Q: The target is a cytoplasmic protein from Pseudomonas, with this sequence: MNEQDRKHGLLLERYAAEQDAINQLLRQIYECHGTADSEALRDMLTLCIAEIQDRQTTVQSAFRFLLDLQDKPVIK

The starting nanobody, numbered sequentially along its chain, is: QLQLVESGGGLVQAGGSMRLSCAASRNIIGDYVGWHRQAPGKQRELVAKIYSDDTRYADSVKGRFTISRDNTKNTVYLQMNSLKVEDTAVYYCAALDYERLDLYWGQGTQVTVSS

Backbone model:
């Protein structure tokens, strides 16, 4: 039980770190998209945003799965 | 990359039993695996979760449902006993792939409990 709780907590930290990195990347990519001066670049950035948003959804779903039915630490 | 295939769903009378299977395309020994369900008009909810020998259950299914795994077959089961009409839902298998930090879902299998 204590070993499983420790591994669970470490995984939650890994997913929280990835969520933060994704959010930071999306903010940077949105800025680049908004200032892009060619349609080809803007189209490529749009595809990147969609892929990163898909990853964001996966990370959020994984957090909900890990937290559900567990004694949870508080996570924002 | 990881494929999950649910089977075993169908129509069952209240009070009856049913066993769902979730077959994985690779070894899932080190993964969290869970059964979720989604009834019409409701949000998808986790009903049972297994990691190694640690099993957890939603209060609504405790004592009636049992999650288990057969690592030699890469399969996770949900044994559902004393079924109620409110257990009617599409049941989904999900697995968390530690290496890729990804959550994979099966296609879902319909369970209908008639009174």
């Amino acid at each position: 039980m204590n070993e499983q709780d420790r591994k669970h907590g470490l995984l939650l930290e890994r997913y929280a770190a990835e969520q933060d990195a994704i959010n930071q990347l999306l903010r940077q990519i949105y800025e680049c998209h908004g200032t892009a001066d060619s349609e080809a670049l803007r189209d490529m950035l749009t595809l990147c945003i969609a892929e990163i948003q898909d990853r964001q959804t996966t990370v959020q779903s994984a957090f909900r799965f890990l937290l559900d039915l567990q004694d949870k630490p508080v996570i924002k | 990359q990881l494929q999950l295939v649910e089977s075993g769903g169908g129509l069952v009378q209240a009070g009856g039993s049913m066993r769902l299977s979730c077959a994985a395309s690779r070894n899932i020994i080190g993964d969290y695996v869970g059964w979720h369900r989604q009834a019409p008009g409701k949000q998808r909810e986790l009903v049972a979760k297994i990691y190694s020998d640690d099993t957890r259950y939603a209060d609504s299914v405790k004592g009636r449902f049992t999650i288990s795994r057969d690592n030699t077959k890469n399969t996770v089961y949900l044994q559902m006993n004393s079924l109620k009409v409110e257990d009617t839902a599409v049941y989904y298998c999900a697995a968390l792939d530690y290496e890729r930090l990804d959550l994979y879902w099966g296609q879902g299998t319909q369970v209908t409990v008639s009174s």

A: All the structures and binding effects discussed here are computed, not measured.

Q: What does L96N, in the binder's CDR3, do in the first trial?

A: Leu96 rests against the target's Tyr15, Ala62, Phe65 and Leu66. The predicted effect is negative, so the starting design remains the template, the best design so far. The variant has no reliable pose, but in this setting asparagine may not make up for leucine's hydrophobic packing.

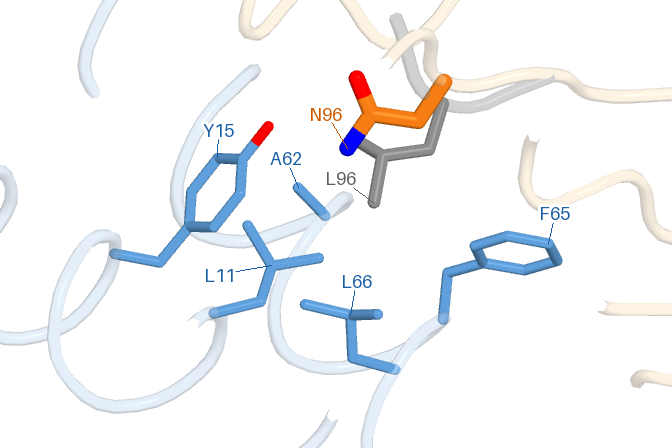
L96N is overlaid on the earlier pose, with the old side chain gray, the new one orange, and target residues including Tyr15, Phe65 and Leu66 blue. Throughout, dashed lines are the polar contacts of just the one model drawn; some don't hold up in repeat predictions, and the text doesn't count them.

Q: What about Y51F, in CDR2?

A: Tyr51 touches the target's Gln4. Predicted binding is essentially unchanged, and the template stays. Phe51 leans on target Lys7 instead, while the binder's Ser52 takes over the Gln4 contact, which suggests the hydroxyl is dispensable.

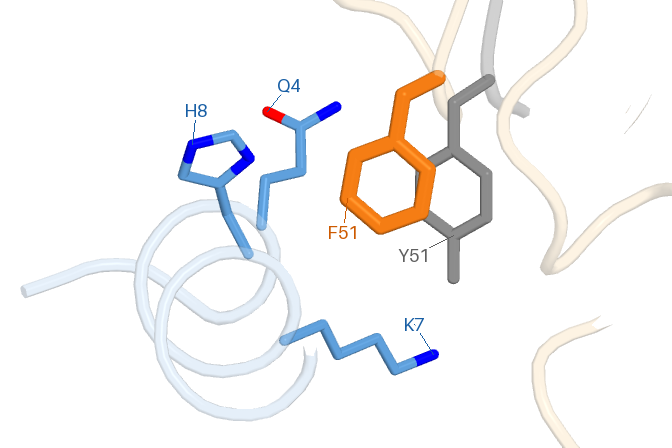
Y51F is shown with target Gln4, Lys7 and His8.

Q: How do A94S and L101R fare together in CDR3?

A: Ala94 only grazes target Phe65. Leu101 lies against the target's Arg14, Tyr15 and Glu18, and its backbone hydrogen-bonds to Arg55. The variant is expected to be a weaker binder and is dropped. Its placement is uncertain. A positive charge near two target arginines may be unwelcome, though this trial cannot separate the mutations.

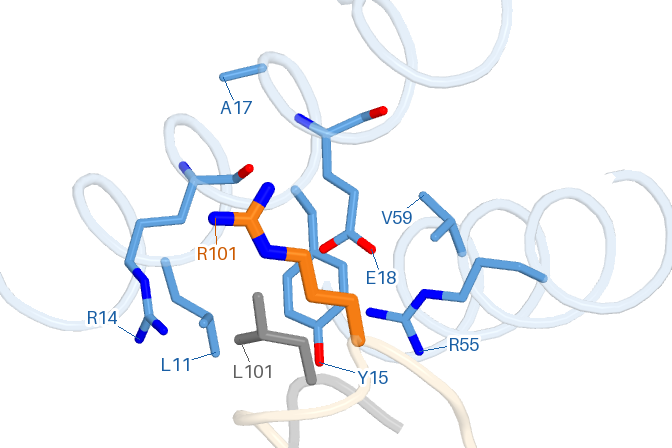
L101R is overlaid on the earlier pose near target Arg14, Tyr15, Glu18 and Arg55.

Q: And L101K on its own?

A: This replaces the same leucine beside target Arg14, Tyr15 and Glu18. The predicted effect is negative, with no dependable pose, so Leu101 stays. The site probably prefers a compact hydrophobic side chain to a long, positively charged one.

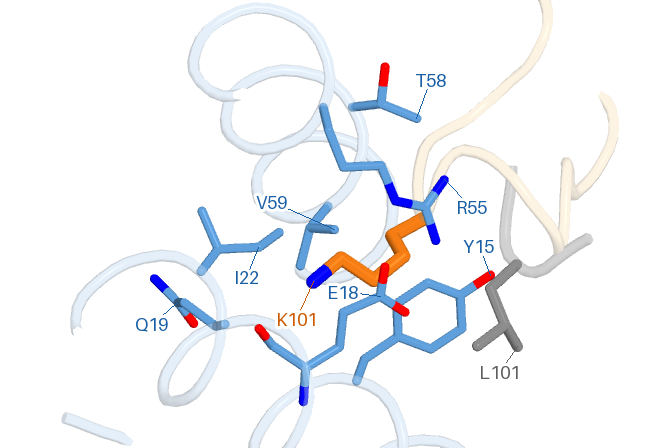
L101K is overlaid on the earlier pose near target Tyr15, Glu18 and Arg55.

Q: What happens with Y51K and R56K in CDR2?

A: Tyr51 meets target Gln4, and Arg56 lies against target Leu69. A weaker binder is expected, and neither mutation is kept. Without a trustworthy pose, the contacts cannot say which lysine is responsible or why.

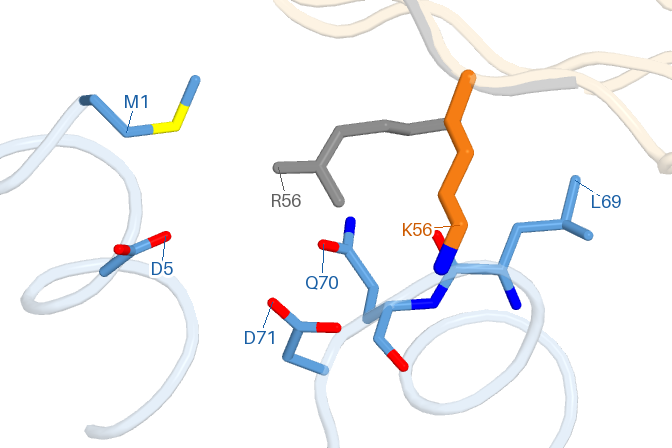
R56K is overlaid on the earlier pose near target Leu69, Gln70 and Asp71.

Q: What does L103G do in CDR3?

A: Leu103 covers the target's Ser61 and Phe65. The mutation has a negative predicted effect and is set aside. The complex cannot be placed reliably, but glycine presumably gives up that packing and may also loosen the loop.

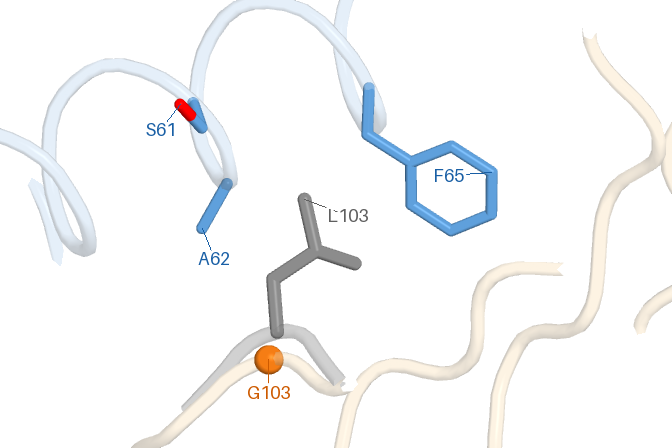
L103G is overlaid on the earlier pose with target Ser61, Ala62 and Phe65.

Q: How about Y98E, in the same loop?

A: Tyr98 sits against target Leu11. Here the predicted effect is positive, and the variant becomes the template. Glu98 keeps the Leu11 contact, and its backbone gains a hydrogen bond to target Arg14. A negative charge may also suit the neighborhood of that arginine, although no salt bridge is modelled.

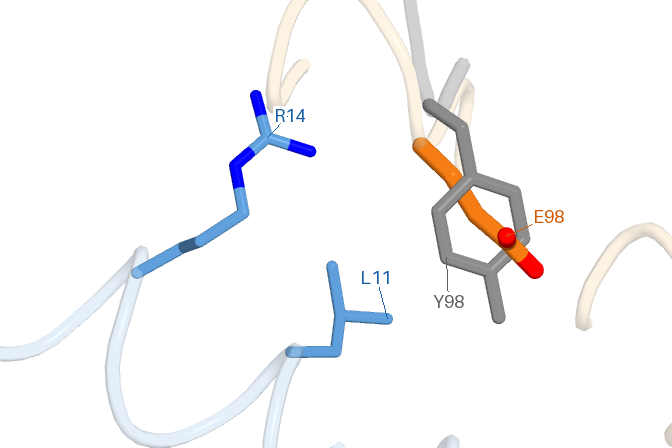
Y98E is shown with target Leu11 and Arg14.

Q: What comes of K49V, in CDR2?

A: Lys49 hydrogen-bonds to the target backbone at Phe65, Leu66 and Asp68, and also rests on Phe65. The variant is expected to be a far weaker binder, so the lysine stays. No reliable pose emerges. Lysine's amino group probably caps the backbone carbonyls exposed where the target helix ends, something a short, nonpolar valine cannot do.

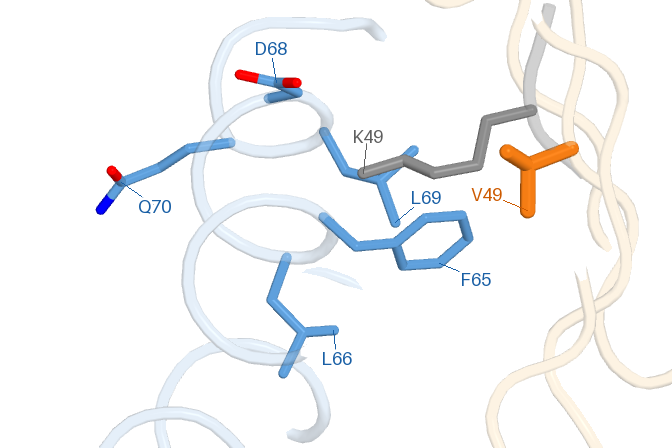
K49V is shown with target Phe65, Leu66 and Asp68.

Q: What if Y51N and L96N are made together?

A: In this template, Tyr51 touches target Gln4, and Leu96 touches target Tyr15, Ala62 and Phe65. A stronger binder is expected, so both mutations join Y98E in the template.

Asn51 hydrogen-bonds to target Gln4. Asn96 hydrogen-bonds to target Tyr15 while fitting against Tyr15, Phe65 and Leu66. The backbone of binder Asp102 also gains a bond to Tyr15. Two hydrogen bonds disappear, from binder Tyr32 to target His8 and from the backbone of binder Glu99 to target Arg14.

The new bonds around Tyr15 may outweigh those losses. Since L96N alone has a negative predicted effect on the starting design, its value may depend on Asn51, Glu98 or both, and neither new mutation can take sole credit.

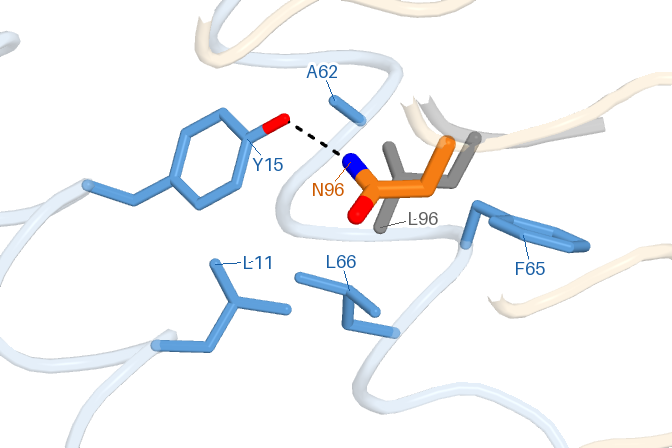
L96N is shown with target Tyr15, Ala62, Phe65 and Leu66.

Q: How does the pair R56L and N96S compare?

A: Arg56 now lies against target Leu69, hydrogen-bonds to its backbone and forms a salt bridge with Asp71. Asn96 bonds to target Tyr15 and touches Phe65 and Leu66. The pair's predicted effect is negative, leaving the template as it is.

Leu56 touches target Leu69 and Gln70, and Ser96 reaches only Phe65, although binder Tyr32 regains its bond to target His8. Both mutated positions lose their polar contacts, and either loss could explain the result.

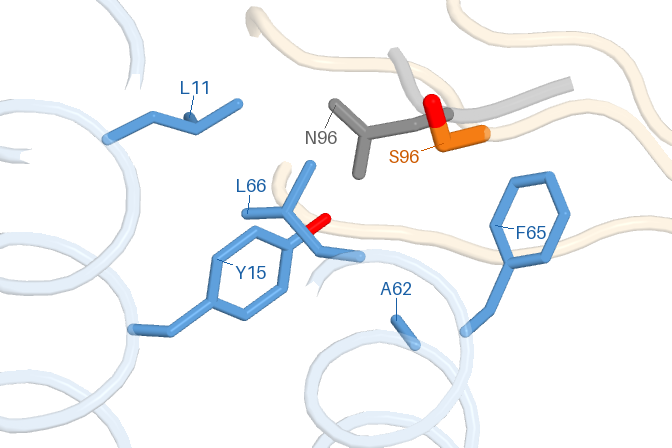
N96S is shown with target Tyr15, Phe65 and Leu66.

Q: And R56Y by itself?

A: This replaces the arginine that engages target Leu69 and Asp71. The predicted effect is strongly negative, and Arg56 is retained. The variant's pose is unresolved. A rigid, neutral ring cannot form the salt bridge and may fit poorly against this target loop.

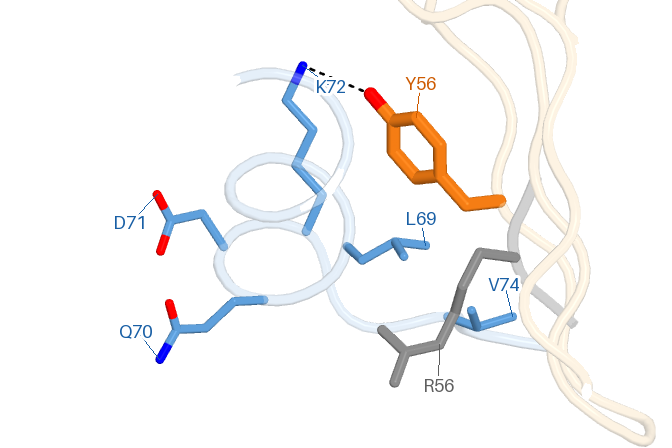
R56Y is shown with target Leu69, Gln70 and Asp71.

Q: What about its neighbor, with Y57I?

A: Tyr57 only brushes target Leu69. The predicted effect is neutral, and the mutation is not carried forward. Ile57 makes the same glancing contact, so this position probably contributes little to the interface.

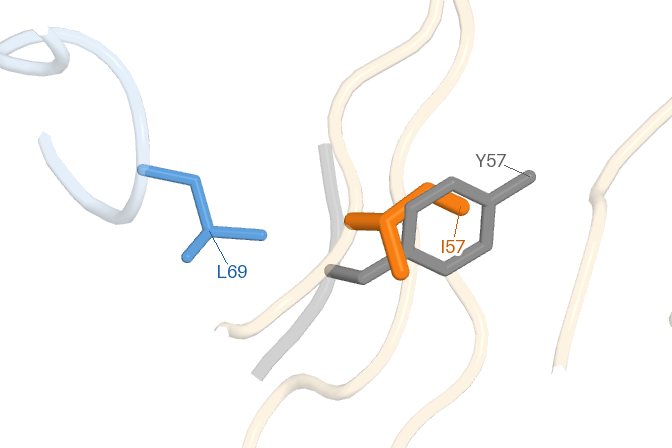
Y57I is shown with target Leu69.

Q: What does N96W do?

A: Asn96 sits among the target's Tyr15, Phe65 and Leu66, hydrogen-bonded to the tyrosine. A much weaker binder is expected, so the asparagine stays. There is no credible pose to inspect, but tryptophan is probably too bulky for this space between target helices.

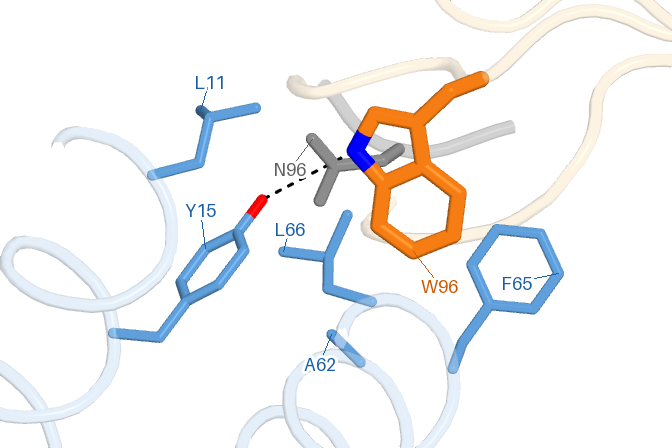
N96W is shown with target Leu11, Tyr15, Phe65 and Leu66.

Q: How does G30D, in CDR1, turn out?

A: Gly30 has no consistent contact with the target. Predicted binding stays about level, and the template is unchanged. The backbone of Asp30 hydrogen-bonds to target Lys7, but this peripheral bond seems to add little, perhaps because water competes for it.

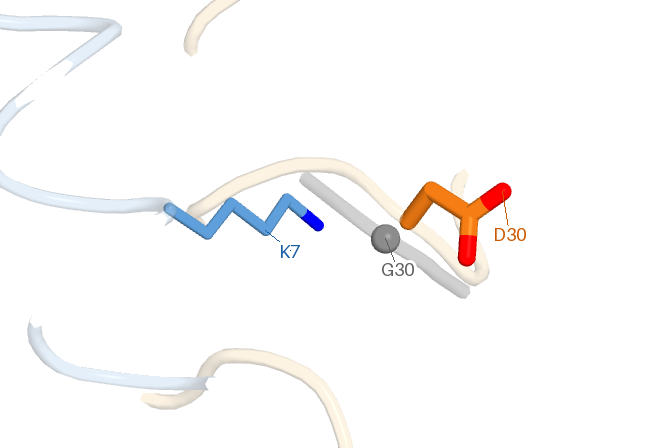
G30D is shown with target Lys7.

Q: What about reversing a CDR3 charge with D102R?

A: Asp102 bonds through its backbone to target Tyr15. The salt bridge it makes with target Arg55 in the starting design is absent from this template. The predicted effect is positive, and the mutation is adopted. Arg102 preserves the backbone bond and also lies against target Thr58, so its longer side chain probably adds packing at little cost.

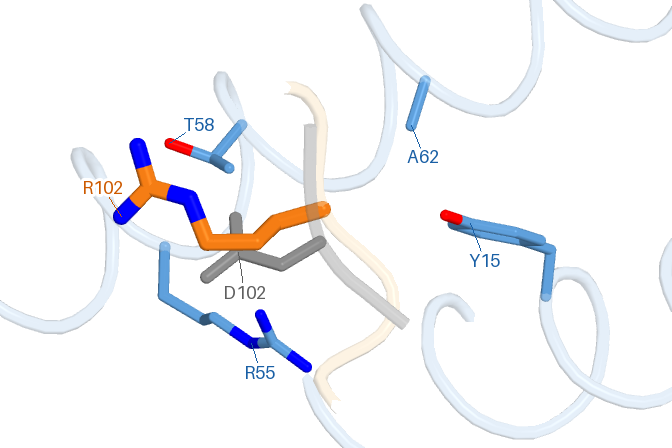
D102R is shown with target Tyr15, Arg55 and Thr58.

Q: And K49I, in CDR2?

A: Lys49 still rests on target Phe65 and bonds to the backbone of Phe65, Leu66 and Asp68. This variant is expected to be a far weaker binder and is not kept. It has no dependable pose. Like valine, isoleucine lacks a side-chain hydrogen-bond donor, which suggests that hydrophobic bulk cannot stand in for lysine's amino group.

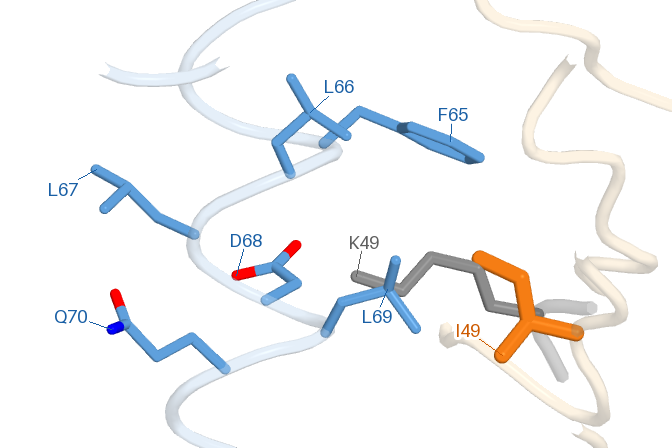
K49I is shown with target Phe65, Leu66, Asp68 and Leu69.

Q: Which design comes out best overall?

A: The one carrying Y51N, L96N, Y98E and D102R. It is expected to be a far stronger binder than the starting design, though its modelled interface is only moderately confident. Its sequence is: QLQLVESGGGLVQAGGSMRLSCAASRNIIGDYVGWHRQAPGKQRELVAKINSDDTRYADSVKGRFTISRDNTKNTVYLQMNSLKVEDTAVYYCAANDEERLRLYWGQGTQVTVSS

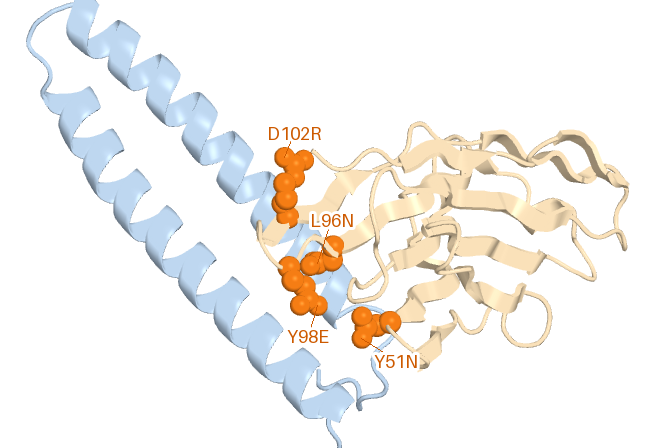
The whole final complex is shown with the target pale blue, the binder pale orange, and side chains that differ from the start as orange spheres.

Q: What does this target want from a binder?

A: The predictions favor covering the target's hydrophobic surface around Leu11, Tyr15, Phe65 and Leu66. Phe65 is central, touched by the binder's Tyr32, His36, Leu46, Lys49, Asn96 and Leu103. Leucine is the preferred residue among those tried at binder positions 101 and 103.

They also favor well-placed polar groups on the binder: Lys49 for the backbone at the end of the target helix, Arg56 beside the following loop, and Asn96 for target Tyr15, at least alongside Asn51 and Glu98. Asn51's own role is uncertain, since in the final model it is binder Asp54 that touches target Gln4. The binder's Glu98 and Arg102 each combine side-chain packing with a backbone hydrogen bond.

The predictions argue against branched hydrophobic residues at binder position 49, tyrosine at 56, a bulky ring at 96, a positive charge at 101 and glycine at 103. The mutations tried at the edge of the interface, at 30 and 57, make little predicted difference.